# Side-chain chemistry of a nanobody against a DUF4259 protein

A surface that mixes exposed hydrocarbon with charged and polar groups poses a problem: a binder must bury the former without depriving the latter of partners. The site examined here, formed by helices and loops of a DUF4259 domain-containing protein from Planctomycetaceae, was such a surface. No binding measurements entered this work; every structure and outcome was predicted.

Target sequence: MGAWGYNTFEDDSTCDWAYDLYTAKNTVQFLRESLTPEDSDDYLEYDDCCSILGAAETVYSLLFEVRDSPPVEFQEWVQNHRGLDVTDLKPVCVLGLNRVLSKNSELNELWSENSTEYPEWKGNIERMIHAFNA

Starting nanobody: DVQLVESGGGLVQAGGSLGLSCAASGTSAGISLMGWYRQAPGKQREMVATSFTPDFADYADSAKGRFTISRDNAKNTVYLQMNSLKPEDTAVYYCNYWGLDNAVDVENYWGQGTQVTVSS

The two are predicted to dock like this:
């Protein structure tokens, strides 16, 4: 696991994903594709989980607030894209985040082995789900 | 296409209980999120509860502690047990289904709704 914390951008894979966000030509399409990765057998591999989390955090940040002091480049990106309408992505985010929290998620399997931090990691995701559902 | 068959609803006294049921049919292989929304007269439709797996549910603040969503994935059926009902719970309650059709397309379906009326 390439994570150093339980916040979304405290992971090498998620930070790598963010560089693709910064250069996307069609941001809304890039976010939608990130939220709906193709996979075999309905199993989410680690990098697909991180792509979903990164995209959902981006939509959350655009609609509500930037959380947990992500990289300055991400914070600047969000500020420069405040006019982007991503409201239609809310249900896609909820579905993707629920997939990340499912038993068919490599990231959930790995975090569930860390009894101390798993509630924090899971709670961060559940708060996004709740906000998108409101 | 997905079809949602709702049952339940009706008139109940404040403090009473009511159970709603919604079965989905025609679902494609894949994953789905089911839930209940409600709309009171003159208000926007709002989430009440959603369930992805039998062990995970999200609730509106107004429903926490009083309502329980449960899901039987084998039957593609979602239930809403409503306890300690208040007049402000009066609304049309809609079953909702979100799913990935063939792993790429997000689909959203709504039931016809069922009236819940809580008298004081």
């Amino acid at each position: 696991m390439g994570a150093w914390g339980y916040n979304t951008f405290e992971d090498d894979s998620t930070c790598d994903w963010a560089y693709d966000l910064y250069t996307a030509k069609n941001t809304v399409q890039f976010l939608r594709e990130s939220l709906t990765p193709e996979d075999s057998d309905d199993y989410l591999e680690y990098d697909d989980c991180c792509s979903i989390l990164g995209a959902a955090e981006t939509v959350y940040s655009l609609l509500f607030e930037v959380r947990d002091s992500p990289p300055v480049e991400f914070q600047e990106w969000v500020q420069n894209h405040r006019g982007l309408d991503v409201t239609d992505l809310k249900p896609v985010c909820v579905l993707g985040l629920n997939r990340v929290l499912s038993k068919n998620s490599e990231l959930n399997e790995l975090w569930s082995e860390n009894s101390t931090e798993y509630p924090e990691w899971k709670g961060n995701i559940e708060r996004m789900i709740h906000a998108f559902n409101a | 296409d997905v079809q949602l068959v709702e049952s339940g609803g009706g008139l109940v006294q404040a403090g009473g209980s009511l159970g709603l049921s919604c079965a989905a049919s025609g679902t494609s292989a894949g994953i789905s999120l089911m839930g209940w929304y409600r709309q009171a007269p003159g208000k926007q439709r709002e989430m009440v509860a959603t369930s992805f797996t039998p062990d995970f549910a999200d609730y509106a603040d107004s429903a926490k502690g009083r309502f329980t969503i449960s899901r039987d994935n084998a039957k593609n059926t979602v239930y809403l047990q409503m306890n300690s009902l208040k007049p402000e719970d009066t609304a049309v309650y809609y079953c909702n289904y979100w799913g990935l059709d063939n792993a790429v397309d997000v689909e959203n379906y709504w039931g016809q709704g069922t009236q819940v009326t809580v008298s004081s």

Residues were numbered sequentially along each chain, not by an antibody scheme. Initially, the binder's CDR1 residues Ile31 and Leu33 met target Arg99 and Val94. In CDR2, Phe52 and Phe56 flanked target Asn98, while Asp58 hydrogen-bonded to target His130 and Asn133. In CDR3, Trp98, Leu100 and Val106 covered target Pro91, Leu95 and Val92, respectively. Each step made substitutions in the binder, starting from the best design so far, and was judged against it.

## 1. Phe52Leu, Asp58Glu, Leu100Phe

Phe52Leu, Asp58Glu and Leu100Phe together decreased predicted affinity and were dropped. Binder Phe52 and Leu100 had both rested against target Leu95 and Arg99, while Asp58 supplied hydrogen bonds. The variant could not be placed reliably, leaving the cause unresolved.

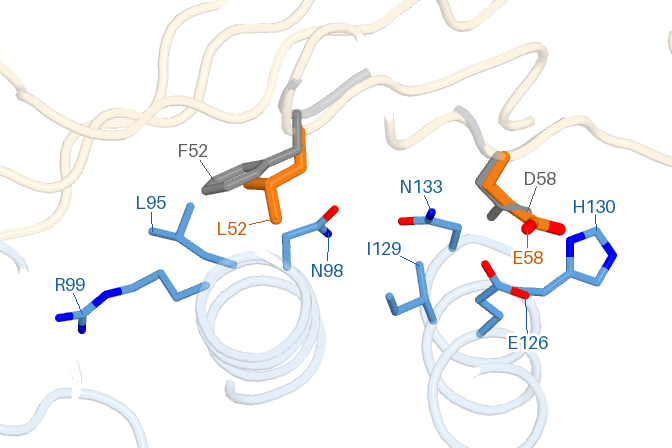
Asp58Glu and Phe52Leu, overlaid on the earlier pose near target Leu95, Arg99 and His130, with old side chains gray, new ones orange and target residues blue. The close-ups each come from a single predicted structure, whose polar contacts are dashed; the text follows the consensus of the predictions, so the two can differ.

## 2. Gly30Lys, Asp101Ile, Val104Gly

With Gly30Lys, Asp101Ile and Val104Gly, predicted affinity increased greatly, and all three were kept. None of the original residues had held a steady contact. In CDR3, Gly104 now hydrogen-bonded backbone to backbone with target Thr36, perhaps because losing the side chain allowed a closer approach. Binder Lys30 only grazed target Ser40 and Asp42, Ile101 found no lasting partner, and CDR3 loosened from target Val92 and Leu95. No single substitution could be credited.

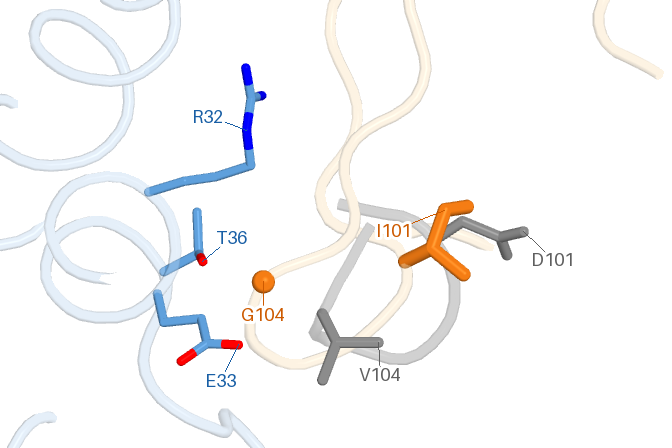
Val104Gly and Asp101Ile near target Arg32, Glu33 and Thr36, with the old binder overlaid on the new pose.

## 3. Val106Ile

Val106Ile left predicted affinity essentially unchanged and was not retained. The extra carbon turned glancing CDR3 contacts with target Thr36 and Val92 into closer packing, without evident benefit.

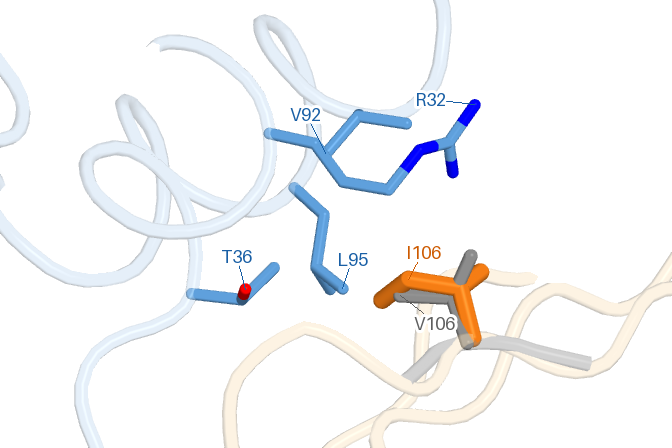
Val106Ile beside target Arg32, Thr36, Val92 and Leu95.

## 4. Leu33Pro, Phe56Ile, Trp98Thr

The combination of Leu33Pro, Phe56Ile and Trp98Thr came out far behind in the prediction and was discarded. The original side chains had contacted target Val94, Leu101 and Pro91, respectively. Reduced hydrophobic coverage or backbone strain from proline might have been responsible, but no dependable model of the complex emerged.

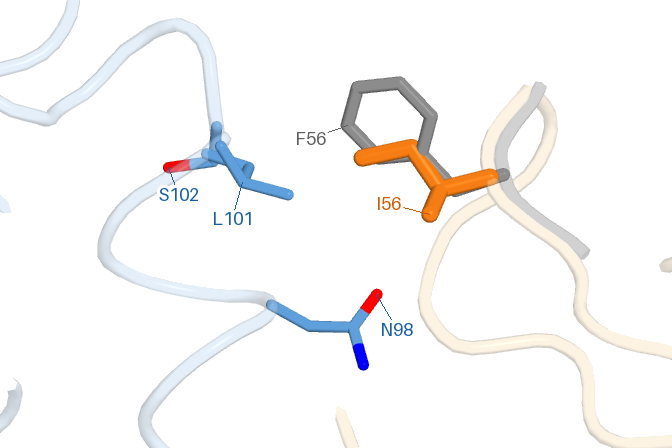
Phe56Ile, overlaid on the earlier pose beside target Asn98, Leu101 and Ser102.

## 5. Phe52Leu, Ala103Arg, Val106Ile

Phe52Leu, Ala103Arg and Val106Ile were jointly predicted to strengthen binding and were carried forward. Binder Ala103 had touched target Glu38; arginine instead lay against Glu33, plausibly suiting this acidic neighbourhood. Binder Leu52 kept target Asn98 and Arg99 but released Leu95, and Ile106 met target Val92. Elsewhere, binder Leu33 gained target Leu95 and Asn98, while binder Asp58 lost its hydrogen bond to target Asn133. The benefit belonged to the combination.

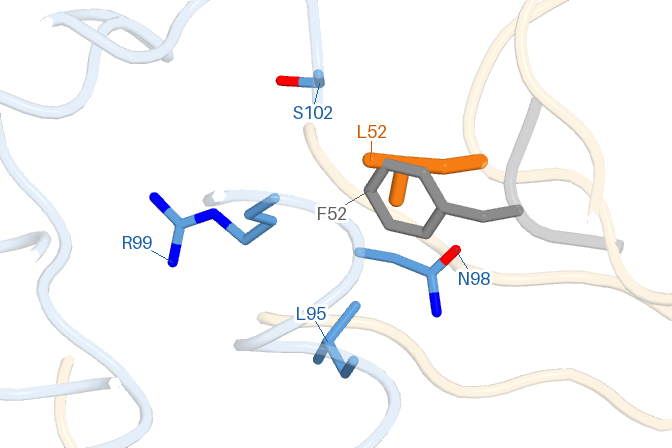
Phe52Leu beside target Leu95, Asn98, Arg99 and Ser102.

## 6. Ser28Ile, Pro54Glu

After Ser28Ile and Pro54Glu, predicted affinity increased, and both were adopted. Binder position 28 had no steady contact before or after. In CDR2, Glu54 reached target Asn104, where proline had lacked a partner. Binder Lys30 also formed a salt bridge with target Asp42, so part of the gain may have been indirect, although binder Leu33 slipped from target Val94.

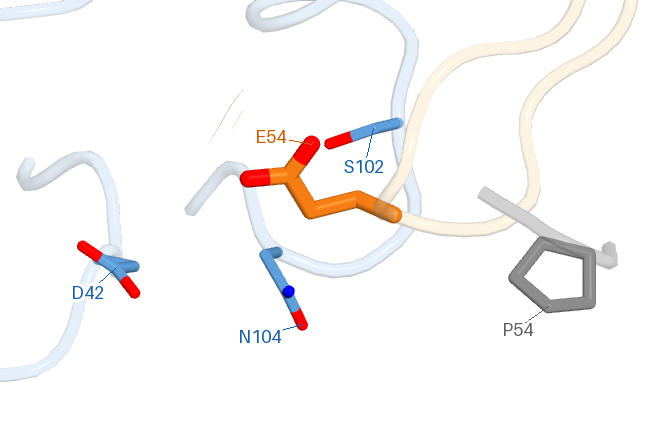
Pro54Glu near target Asp42, Ser102 and Asn104, with the old binder overlaid on the new pose.

## 7. Glu54Ser, Asp58His, Ile106His

Glu54Ser, Asp58His and Ile106His sharply decreased predicted affinity and were rejected. Binder Ser54 merely brushed target Asn104, and binder Arg103 lost its backbone hydrogen bond to target Glu38. Yet His58 still hydrogen-bonded to target His130, and His106 still covered target Val92. Weaker loop contacts, or a polar ring against valine, may have contributed.

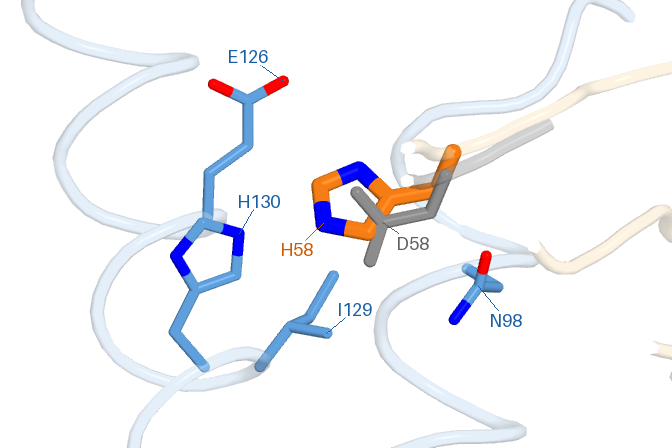
Asp58His beside target Glu126, Ile129 and His130.

## 8. Asp55Ala, Tyr59Trp, Ile106Phe

Asp55Ala, Tyr59Trp and Ile106Phe were predicted to weaken binding greatly, so none was kept. Alanine removed the CDR2 salt bridge from Asp55 to target Lys103, a likely cost. Binder Trp59, like tyrosine, scarcely reached target His130, while Phe106 contacted target Arg32 as well as Val92.

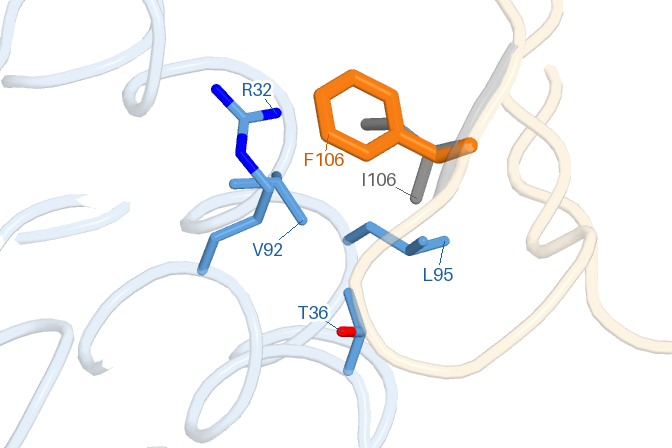
Ile106Phe beside target Arg32, Thr36, Val92 and Leu95.

## 9. Leu33Met, Phe56Trp, Asp58Glu

The variant carrying Leu33Met, Phe56Trp and Asp58Glu fell far behind in the prediction and was set aside. Binder Glu58 lost the hydrogen bond to target His130 and brought its charge near target Glu126, suggesting repulsion. Met33 traded target Asn98 for Val94, Trp56 lost target Ser102, and framework Tyr37 no longer hydrogen-bonded to target Asn133.

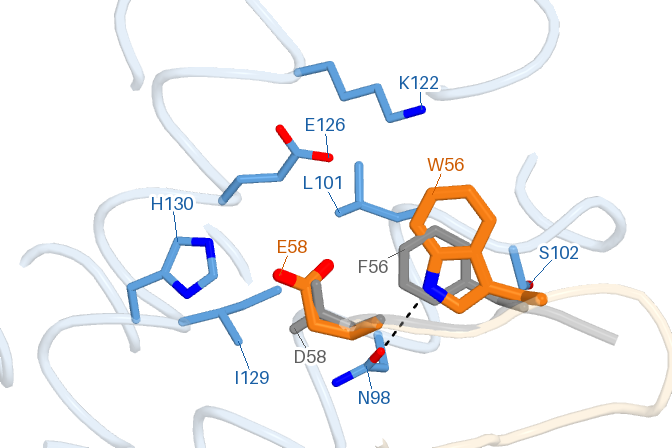
Phe56Trp and Asp58Glu near target Asn98, Leu101, Glu126 and His130.

## 10. Leu33Phe, Ile106Thr

Leu33Phe with Ile106Thr produced a large decrease in predicted affinity, and both were dropped. Binder Leu33 had fitted against target Leu95 and Asn98, and Ile106 against target Val92. A ring might have crowded the helix and threonine offered less hydrocarbon, but the variant's placement was too uncertain to tell.

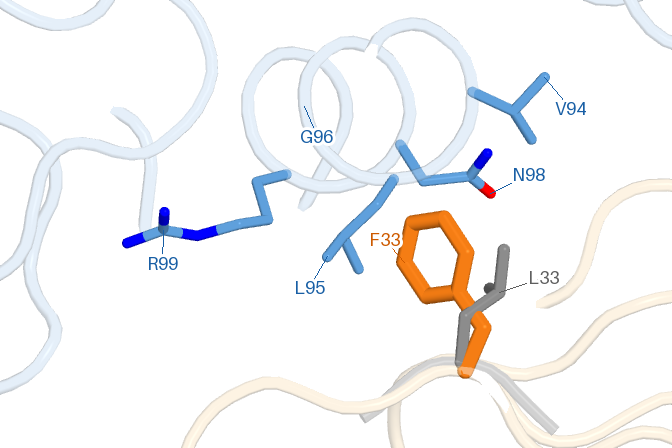
Leu33Phe, overlaid on the earlier pose near target Val94, Leu95 and Asn98.

## 11. Phe56Ser, Tyr59Val, Gly104Ile

Together, Phe56Ser, Tyr59Val and Gly104Ile were predicted to weaken binding severely and were not adopted. Serine gave up the ring's contacts with target Asn98, Leu101 and Ser102, probably leaving that patch exposed, and binder Val59 had no steady partner. Ile104 leaned on target Arg32 instead of hydrogen-bonding to Thr36, while binder Arg103 shifted from target Glu33 and Glu38 to Thr36 and Pro37.

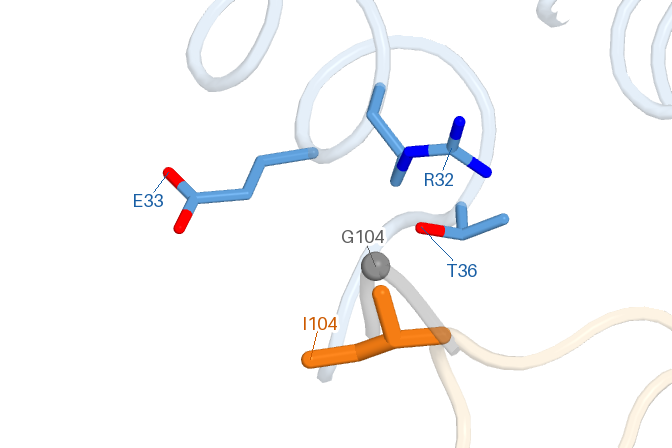
Gly104Ile beside target Arg32, Glu33 and Thr36.

## 12. Trp98Ile

Trp98Ile alone came out ahead in the prediction, giving a new best design so far. The isoleucine preserved the CDR3 contact with target Pro91 and added Leu95, while framework Tyr37 settled against target Asn133. A compact, branched side chain apparently fitted this aliphatic surface better than a broad indole.

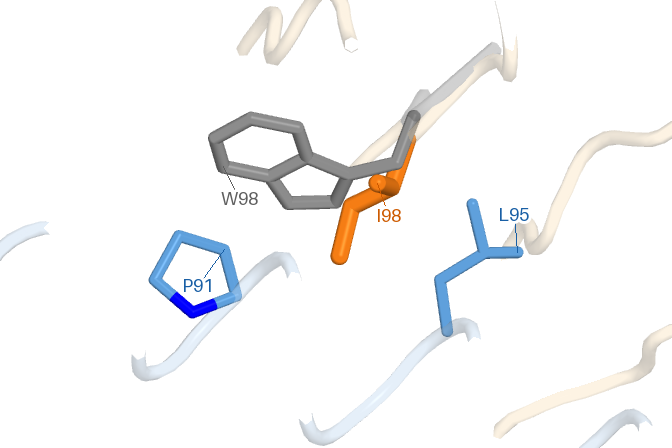
Trp98Ile beside target Pro91 and Leu95.

## 13. Asp58Tyr

Asp58Tyr made no appreciable difference to predicted affinity, so aspartate stayed. Tyrosine lay against target Glu126 and Ile129, removing the like-charge approach to Glu126 but also the hydrogen bond to His130. These effects may have cancelled.

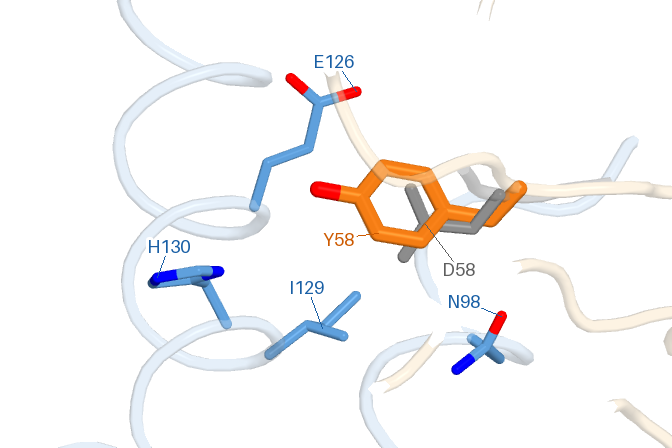
Asp58Tyr beside target Glu126, Ile129 and His130.

## 14. Asn102Tyr

With Asn102Tyr, the prediction stayed about level, and asparagine was retained. Both side chains only skimmed target Thr36 and Glu38, suggesting that this CDR3 position was peripheral.

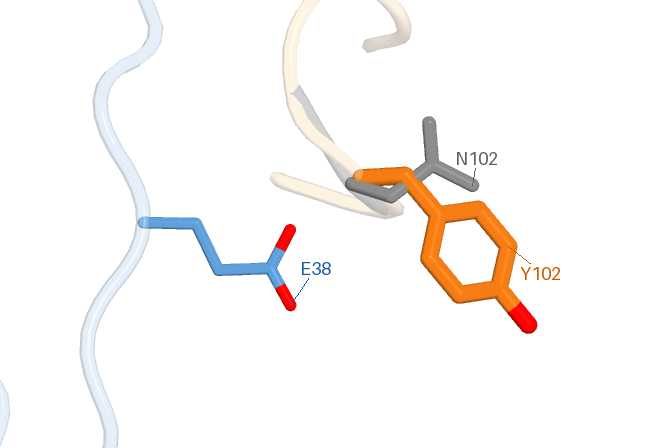
Asn102Tyr beside target Glu38.

## 15. Leu52Tyr, Arg103Lys, Gly104Trp

Leu52Tyr, Arg103Lys and Gly104Trp decreased predicted affinity steeply and were discarded. Binder Tyr52 extended its contacts from target Arg99 to Leu95, Asn98 and Ser102. In CDR3, Trp104 took over the contact with target Glu33, the backbone hydrogen bond to target Thr36 passed to binder Lys103, and that to target Glu38 disappeared. This rearrangement may have outweighed the added packing.

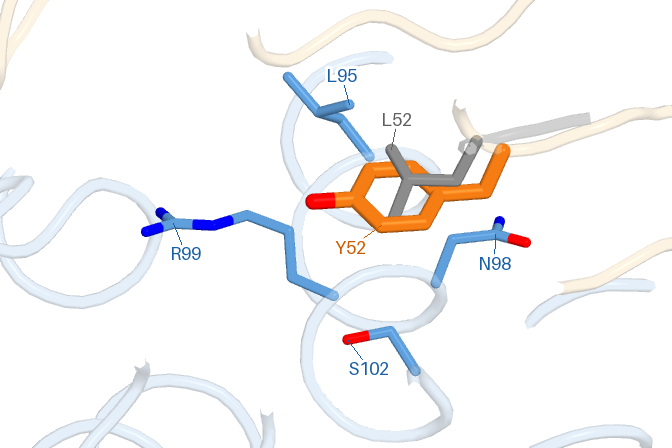
Leu52Tyr beside target Leu95, Asn98, Arg99 and Ser102.

## The resulting design and the target's preferences

The best design overall came from step 12 and was far ahead of the start in the prediction. It carried Ser28Ile, Gly30Lys, Phe52Leu, Pro54Glu, Trp98Ile, Asp101Ile, Ala103Arg, Val104Gly and Val106Ile.

Final nanobody: DVQLVESGGGLVQAGGSLGLSCAASGTIAKISLMGWYRQAPGKQREMVATSLTEDFADYADSAKGRFTISRDNAKNTVYLQMNSLKPEDTAVYYCNYIGLINRGDIENYWGQGTQVTVSS

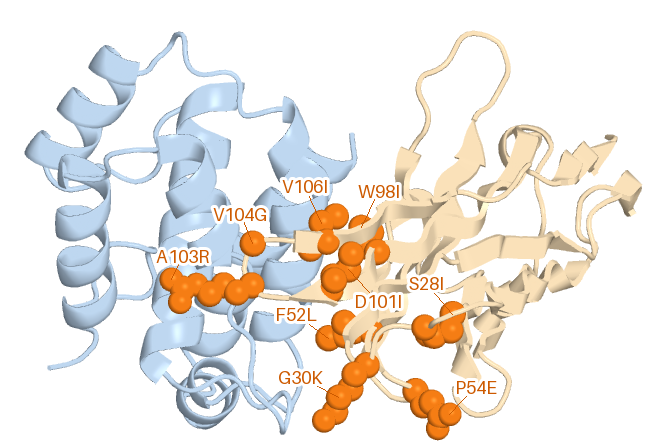
The final complex, with the target pale blue, the binder pale orange and side chains that differ from the start as orange spheres.

The predictions favored medium-sized aliphatic residues, binder Leu33, Ile98 and Ile106, over target Pro91, Val92, Val94 and Leu95, with Ile98 the only gain isolated by a single substitution. Further along that helix, binder Ile31 and Leu52 met target Arg99, and aromatic Phe56 covered target Leu101. Framework Tyr37 and Met47 held target Asn133.

Around this core, the favored designs offered complementary charges: binder Lys30 near target Asp42, Asp55 opposite target Lys103, and Arg103 beside target Glu33 and Glu38. Binder Gly104 presented its backbone to target Thr36, while position 58 accepted aspartate or tyrosine.

The predictions argued against bulk at binder position 104, loss of Asp55, replacement of Leu33 or Phe56, glutamate or histidine at 58, and polar or aromatic residues at 106, although each of these cautions rested on substitutions made in combination.